Q: The target is a toxin from Thalassobaculum: MALYRVSRKAQSDIRDIGLHTQRQWGAGQRRKYLAGMEHRFRQLAENPDIAPERTEFNPPVRLARYEKHWVVYLVEPDGVFIVRVVHERMHLPDHLSDT

The starting antibody Fv is: VH: EVQLQESGPSLVKPSQTLSLTCSVTGDSITRGYRSWIRKFPGNKLEYMGYISSSGDTYYHPSLKSRISITRDTSKNQHYLQLSSVTTEDTATYYCANGSGAYWGEGTLVTVSA VL: DIVLTQSPATLSVTPGDSVSLSCRASQSVDEFLHWYQQKSHESPRLLIKYADTLVSGIPSRFSGSGSGTDFTLSINSVETEDFGMYFCQQLNSKPYTFGGGTKLEIK

Folding the sequences together gives this model.
Amino acid sequence: MALYRVSRKAQSDIRDIGLHTQRQWGAGQRRKYLAGMEHRFRQLAENPDIAPERTEFNPPVRLARYEKHWVVYLVEPDGVFIVRVVHERMHLPDHLSDT
Amino acid sequence: EVQLQESGPSLVKPSQTLSLTCSVTGDSITRGYRSWIRKFPGNKLEYMGYISSSGDTYYHPSLKSRISITRDTSKNQHYLQLSSVTTEDTATYYCANGSGAYWGEGTLVTVSA
Amino acid sequence: DIVLTQSPATLSVTPGDSVSLSCRASQSVDEFLHWYQQKSHESPRLLIKYADTLVSGIPSRFSGSGSGTDFTLSINSVETEDFGMYFCQQLNSKPYTFGGGTKLEIK
């Protein structure tokens, strides 16, 4: 089975998204949104080539959409590595290497 | 199983062009960026550059005037050319996939008169 | 260029010892740091990706930690097959750079 793994920064991103979703729309919506996101990660692990590699980032990464967010990922031999999950209005090239 | 193998001459004269081939089996070279790295005597590693899945290239600034990385997707190969070599280019040359999970065996290239 | 400083340069240990190898970056590289092992006459082998993710097939005695500028590779109970060179690499900023390496050798 293809796998996905999540960076420390992406874990924080997901946690923040979950907290924001819960605050705005309640715990039920948080659970649904995060479950859908997890499903999206599994889809990417099974078919990592659905998005093109983008060289404006370091290292080069791929971007796939989930609802209002971009899933930033890398292709690995056995799946994908989720680098970040950022809101669709973010300026992606300027923020992937942020500390 | 994914395998990478470098090939090319082991001896190159100064001022000539070093040309190497990376042959890849078990994976498509268009799945992610493909790298060339070299290891100098004394265990210093240098990332030379890559060719991306779409064919875009990146080169180390110190090499930019002399380096070319190309590919042939129908042969599943990518290539390194380094022109105007000097003895300082003597190194073991590696190809690797973007994640660094797979490297070729490496090939020692000696630049000598 | 981001300089990665690895310490110690050489580490002499007896099989069974537990060790830690340091990689310090001259500026933050976030989590975009890999660890490689290179044994004599072999190509580099990726051990740890993105600071703390163990690569599939690598023994669990290897682990990575850190973020930003300070990173550690730990080997719990060194085995005889672990002797060789260890390198860190950053991919946060071009040019991508490697550390100078730590040689792990038998005492």

A: All structures and outcomes here are computed predictions, not measurements.

Q: Numbering each chain sequentially, with target residues unprefixed, what do the light-chain replacements L:F32D and L:D52E do?

A: L:Phe32 rests against Pro59 and Val83, and L:Asp52 forms a salt bridge with Arg8. The mutant is predicted to bind far more tightly and becomes the working design. L:Asp32 only grazes Asn58 and Pro59, while L:Glu52 lies against Arg8 without the salt bridge. These sparser contacts do not explain the gain.

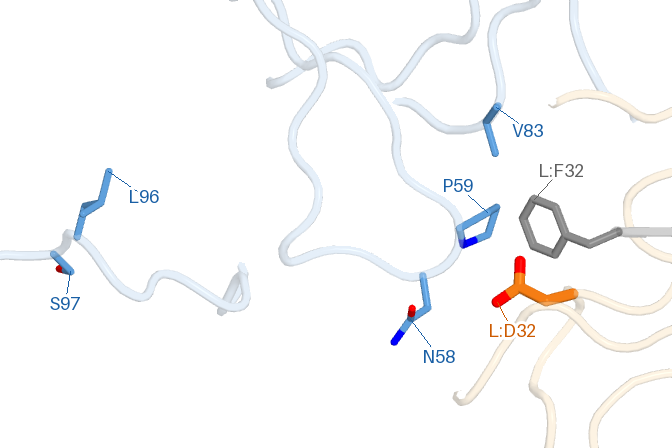
L:F32D is shown by Asn58, Pro59 and Val83, with the old side chain gray, the new one orange and the target blue. These views use one predicted model apiece and draw its polar contacts as dashes; only those that persist from model to model count as bonds in the text.

Q: What about the heavy-chain replacement H:G32T, with L:L91G?

A: H:Gly32 lightly brushes Glu53 and Arg62, and L:Leu91 sits against Pro59. Predicted binding is much weaker, and no reliable pose emerges. Threonine may crowd a spot suited to glycine, and removing the leucine side chain probably uncovers part of Pro59.

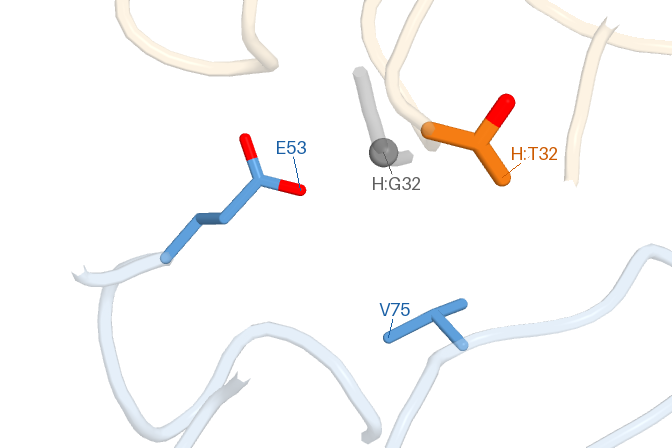
H:G32T is overlaid on the earlier pose near Glu53 and Val75.

Q: How do H:Y50L and L:Y96G fare?

A: H:Tyr50 contacts Pro60, while L:Tyr96 lies against Asn58 and hydrogen-bonds to it. The mutant underperforms badly in silico and cannot be placed with confidence. Losing both rings plausibly strips support from the target loop that runs through Asn58 and Pro60.

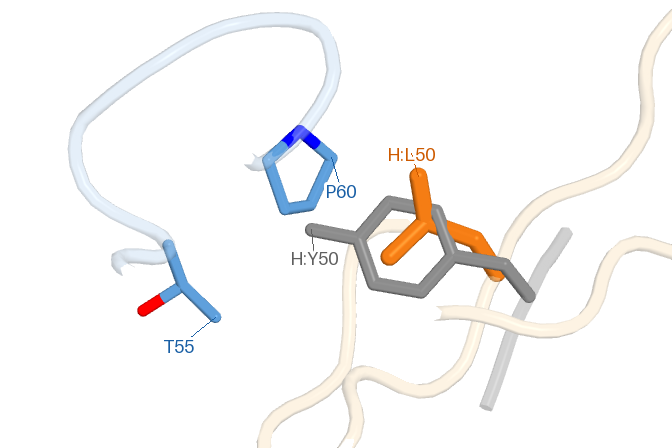
H:Y50L appears beside Thr55 and Pro60.

Q: And H:Y102M with L:S56Q?

A: H:Tyr102 leans on Pro77, and L:Ser56 just reaches Arg5. The pair is expected to reduce affinity sharply. The pose shifts, with L:Gln56 contacting and hydrogen-bonding to Arg5 but H:Met102 hardly meeting Pro77. Aromatic rings stack well on proline, so the new bond may be poor compensation.

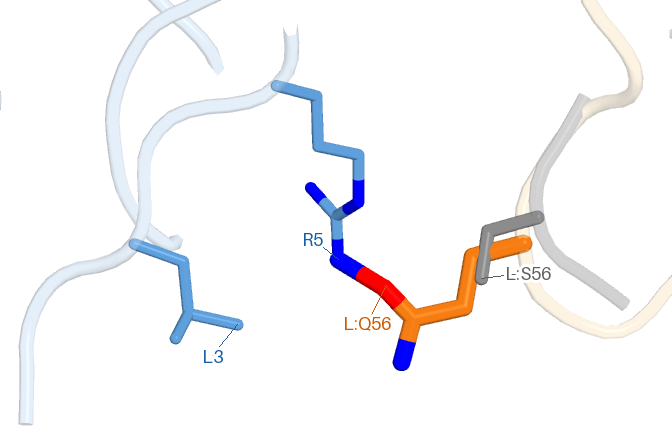
L:S56Q is drawn with Leu3 and Arg5.

Q: What happens with H:R31N and L:S56P?

A: H:Arg31 makes a backbone hydrogen bond with Arg62, touches Val75 and Pro77, and bonds to the backbone of Glu76 and Pro77. L:Ser56 skims Arg5. These replacements are predicted to diminish binding greatly, leaving no dependable pose. Asparagine is probably too short to span the arginine's partners, and proline may also strain its loop.

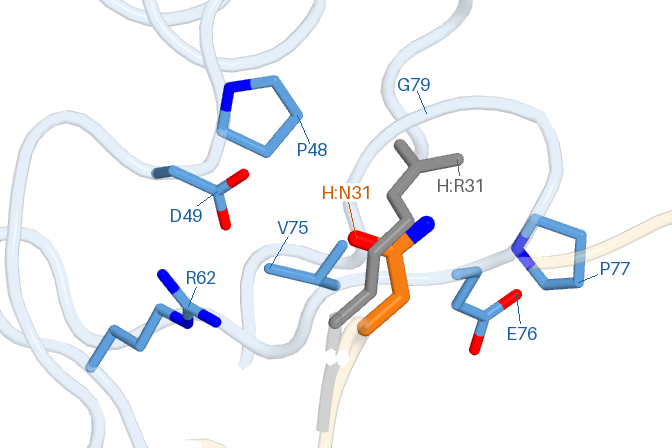
H:R31N is set on the earlier pose among Arg62, Val75, Glu76 and Pro77.

Q: What do H:Y33W and L:Y50S do?

A: H:Tyr33 nestles against Glu53, Pro59 and Pro60, with a backbone hydrogen bond to Glu53. L:Tyr50 covers Leu74, Phe81 and Val83. The mutant is predicted to bind far more weakly, and its placement is uncertain. Tryptophan may be too bulky beside the prolines, and serine too small and polar for the hydrophobic patch on the target's strands.

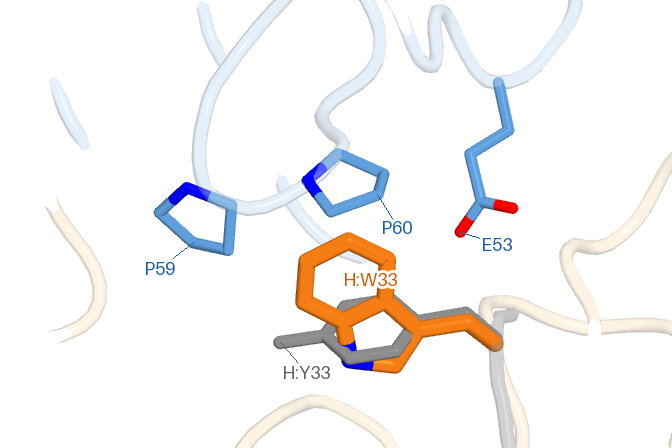
H:Y33W is superimposed on the earlier pose by Glu53, Pro59 and Pro60.

Q: How about H:G32Y with L:E52D?

A: H:Gly32 makes only glancing contact with Glu53 and Arg62, and L:Glu52 rests on Arg8. In silico this mutant underperforms heavily, with no trustworthy pose. Tyrosine may not fit where glycine sits. Returning to L:Asp52 could also undo part of the earlier gain, and the two effects cannot be separated.

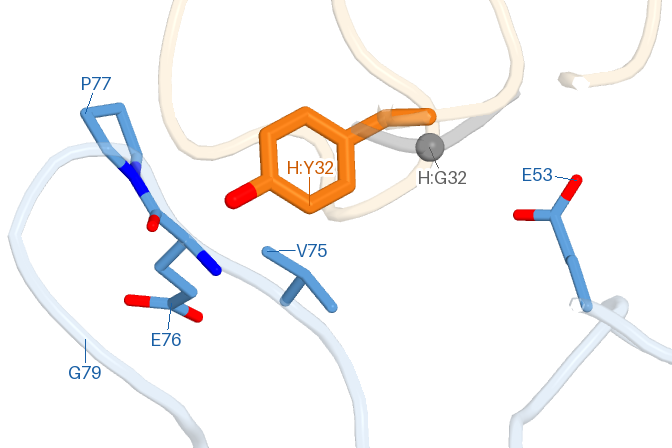
H:G32Y is laid over the earlier pose near Glu53, Val75 and Pro77.

Q: And H:Y33E with H:Y102T?

A: H:Tyr33 engages Glu53, Pro59 and Pro60, while H:Tyr102 meets Pro77. Predicted binding is far weaker, and the complex has no clear arrangement. Both proline-facing rings are gone, and the new glutamate may be repelled by Glu53.

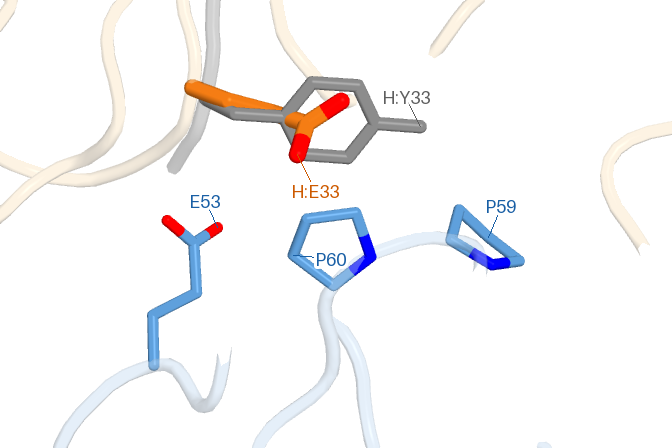
H:Y33E is overlaid on the earlier pose beside Glu53, Pro59 and Pro60.

Q: What comes of L:Y50F and L:T53D?

A: L:Tyr50 lies over Leu74, Phe81 and Val83. L:Thr53 touches Ser7 and Phe81 and hydrogen-bonds to the Arg8 backbone. The pair is expected to enhance affinity, and both replacements join the working design.

Both positions keep their contacts, with L:Phe50 adding Pro59 and L:Asp53 now also resting against Arg8. Elsewhere, H:Tyr50 reaches Thr55, and L:Lys94 hydrogen-bonds to Asn58 and the Thr55 backbone. A ring without a hydroxyl may suit the nonpolar patch, and a negative charge may suit Arg8, but neither can be credited alone.

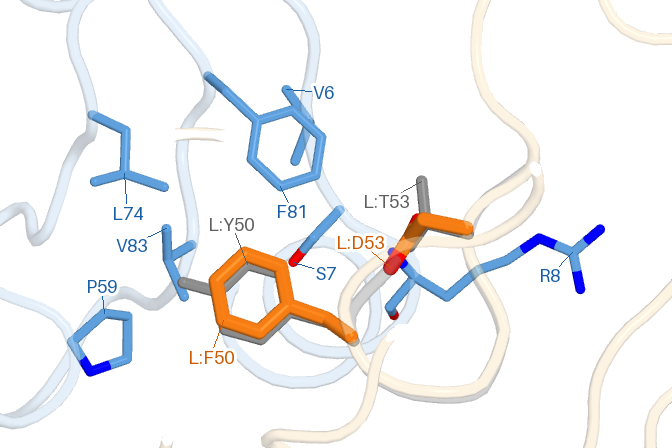
L:Y50F and L:T53D are shown with Ser7, Arg8, Pro59, Leu74, Phe81 and Val83.

Q: From there, what about H:Y33E with L:Y96F?

A: H:Tyr33 still meets Glu53, Pro59 and Pro60, and L:Tyr96 bonds to Asn58. The mutant is predicted to bind much more weakly and has no reliable pose. Glutamate again brings a like charge toward Glu53, and phenylalanine lacks the hydroxyl that presumably holds Asn58.

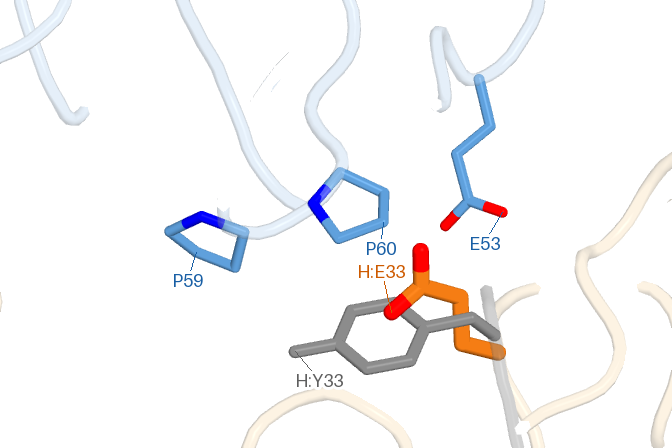
H:Y33E is placed on the earlier pose with Glu53, Pro59 and Pro60.

Q: How do H:R31S and L:D32F compare?

A: H:Arg31 links Arg62, Val75 and the Glu76 backbone, while L:Asp32 merely brushes Asn58, Pro59 and Ser97. Together the replacements are predicted to diminish binding steeply, and the pose is unresolved. Serine probably lacks the arginine's reach. Restoring L:Phe32 may contribute, although the starting design accommodates it.

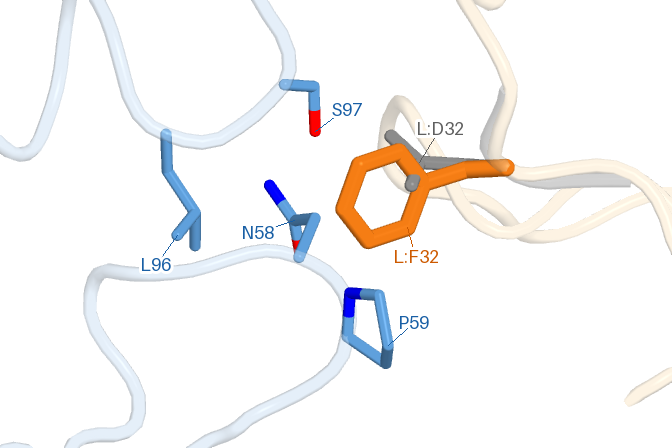
L:D32F is superimposed on the earlier pose near Asn58, Pro59 and Ser97.

Q: What do L:E31L and L:D53L give?

A: L:Glu31 grazes Lys9. L:Asp53 contacts Ser7, Arg8 and Phe81 and bonds to the Arg8 backbone. The mutant underperforms by a wide margin in silico, and its contacts cannot be assigned. The leucines remove negative charges beside Arg8 and Lys9, which likely spoils the match to this basic patch.

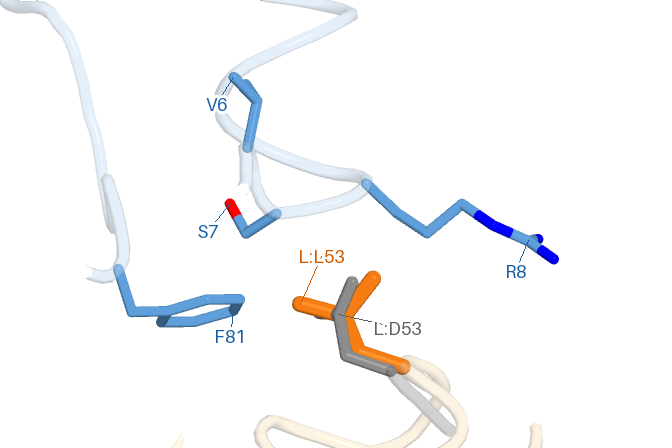
L:D53L is laid over the earlier pose by Ser7, Arg8 and Phe81.

Q: And H:Y33R with L:D53V?

A: H:Tyr33 sits against Glu53, Pro59 and Pro60, and L:Asp53 against Ser7, Arg8 and Phe81. Predicted binding is much weaker, with no settled pose. Arginine could in principle pair with Glu53, but mutants carrying a positive, negative or larger residue here all lose ground. That suggests tyrosine's shape matters, though valine's lack of polarity beside Arg8 may share the blame.

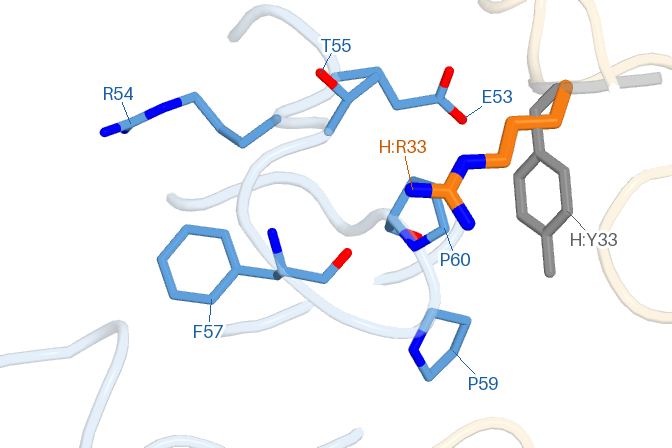
H:Y33R is set on the earlier pose among Glu53, Thr55, Pro59 and Pro60.

Q: What about H:R31S with L:D30S?

A: H:Arg31 holds Arg62, Val75 and Glu76, whereas L:Asp30 scarcely reaches Ser97 and Asp98. The pair is expected to reduce affinity greatly, and no dependable pose results. The arginine is the likelier loss, since the aspartate is so peripheral.

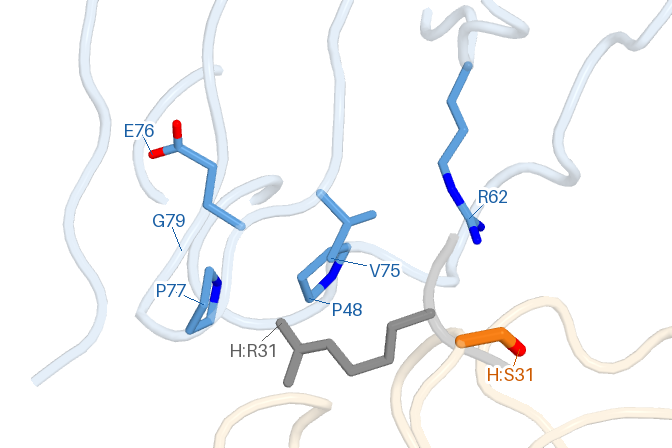
H:R31S appears with Arg62, Val75, Glu76 and Pro77.

Q: How do H:D27Y and L:Y96E fare?

A: H:Asp27 touches Pro77, and L:Tyr96 rests on and bonds to Asn58. This mutant underperforms the working design in silico. H:Tyr27 contacts Glu76 and Pro77, but L:Glu96 finds no consistent partner. H:Arg31 trades Val75 and the Glu76 backbone for a salt bridge with Asp49, and H:Tyr33 loses Pro59. The losses apparently outweigh the additions.

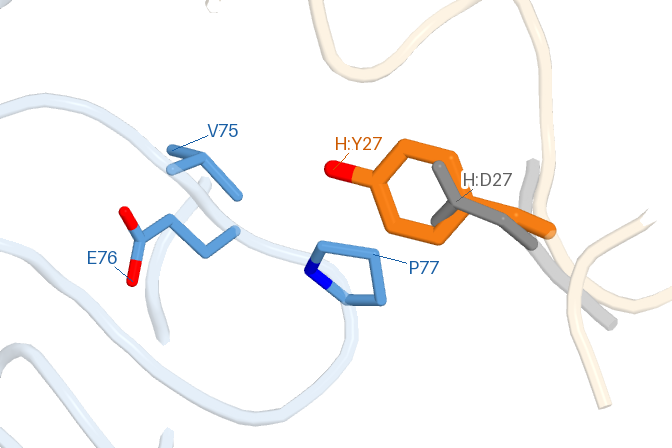
H:D27Y is drawn beside Val75, Glu76 and Pro77.

Q: What happens with L:D53N and L:Y96H?

A: L:Asp53 meets Ser7, Arg8 and Phe81, and L:Tyr96 holds Asn58. The mutant is predicted to bind more weakly. L:Asn53 retains Ser7, Phe81 and the bond to the Arg8 backbone but no longer lies against Arg8, and L:His96 only skims Asn58. The lost charge and the shorter ring could each matter.

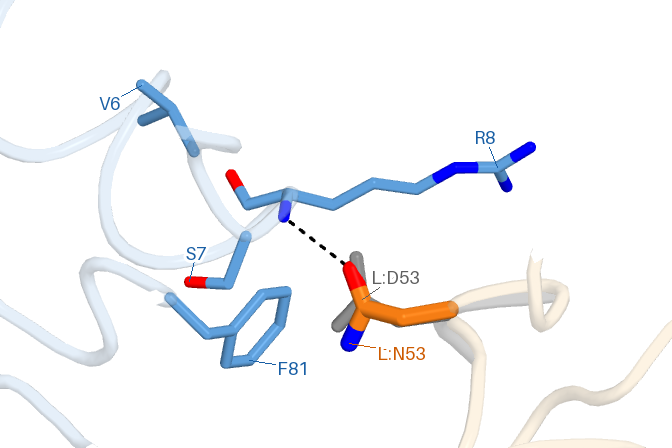
L:D53N is shown with Val6, Ser7, Arg8 and Phe81.

Q: And L:E31M with L:E52T?

A: L:Glu31 is in faint contact with Lys9, and L:Glu52 lies along Arg8. These replacements are predicted to diminish binding severely, leaving the placement uncertain. Acidic side chains are again removed near the basic patch, so charge attraction may count for more than their modest contacts imply.

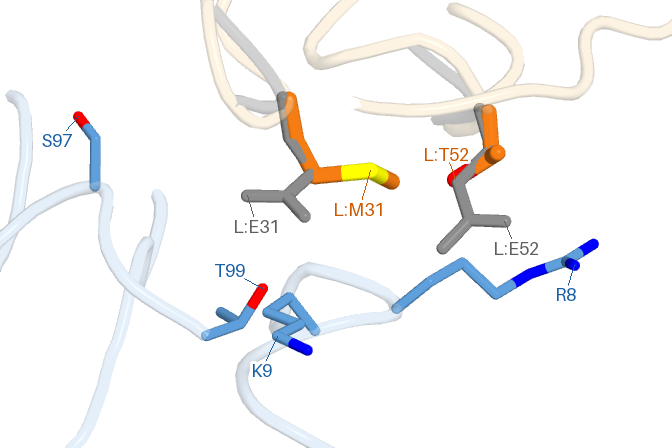
L:E31M and L:E52T are overlaid on the earlier pose near Arg8 and Lys9.

Q: What do H:R31S and H:G32R do?

A: H:Arg31 spans Arg62, Val75 and Glu76, and H:Gly32 just brushes Glu53 and Arg62. Predicted binding is far weaker, without a reliable pose. An arginine moved one position along probably cannot recover the same contacts, and it may crowd the glycine's space.

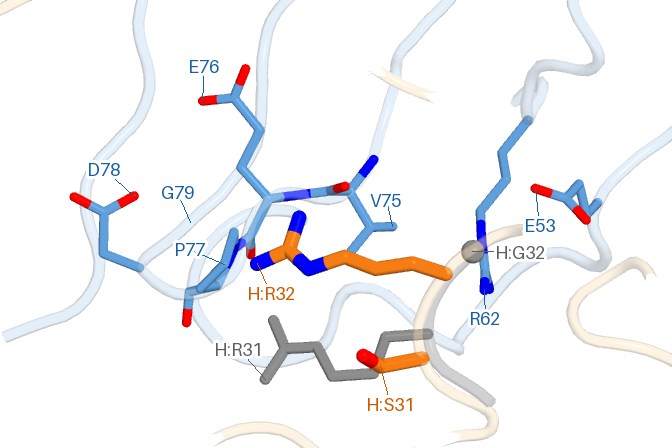
H:R31S and H:G32R are placed on the earlier pose among Glu53, Arg62, Val75 and Glu76.

Q: Which design is best overall?

A: The working design carrying L:F32D, L:Y50F, L:D52E and L:T53D, with its heavy chain unchanged, far outperforms the start in silico and has a confidently predicted interface.

Its sequence is: VH: EVQLQESGPSLVKPSQTLSLTCSVTGDSITRGYRSWIRKFPGNKLEYMGYISSSGDTYYHPSLKSRISITRDTSKNQHYLQLSSVTTEDTATYYCANGSGAYWGEGTLVTVSA VL: DIVLTQSPATLSVTPGDSVSLSCRASQSVDEDLHWYQQKSHESPRLLIKFAEDLVSGIPSRFSGSGSGTDFTLSINSVETEDFGMYFCQQLNSKPYTFGGGTKLEIK

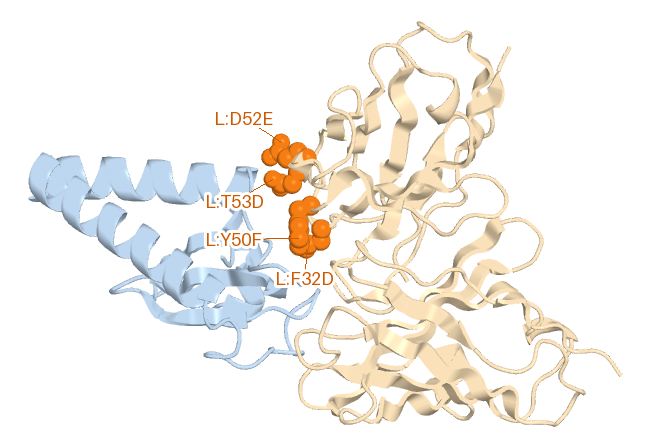
The whole complex shows the target in pale blue, the binder in pale orange and the side chains that differ from the start as orange spheres.

Q: What does this target want from a binder?

A: Replacements come in pairs here, so preferences at single positions are inferences. The predictions favor rings against the target's loop prolines: H:Tyr33 at Pro59 and Pro60, H:Tyr50 at Pro60 and H:Tyr102 at Pro77, with L:Leu91 also covering Pro59. A nonpolar ring, L:Phe50, suits Leu74, Phe81 and Val83.

Around these, they favor hydrogen bonds from L:Tyr96 and L:Lys94 to Asn58 and from H:Ser53 to Glu53, the long H:Arg31 reaching the Glu76 backbone, and acidic L:Glu31, L:Glu52 and L:Asp53 facing Arg8 and Lys9. L:Asp32 belongs to the favored combination, though its contacts do not show why.

They disfavor swapping the contact rings for smaller or charged side chains, shortening H:Arg31, enlarging H:Gly32 or H:Tyr33, and neutralizing the acidic residues near the basic patch. New contacts at the rim do not appear to repay the loss of established ones.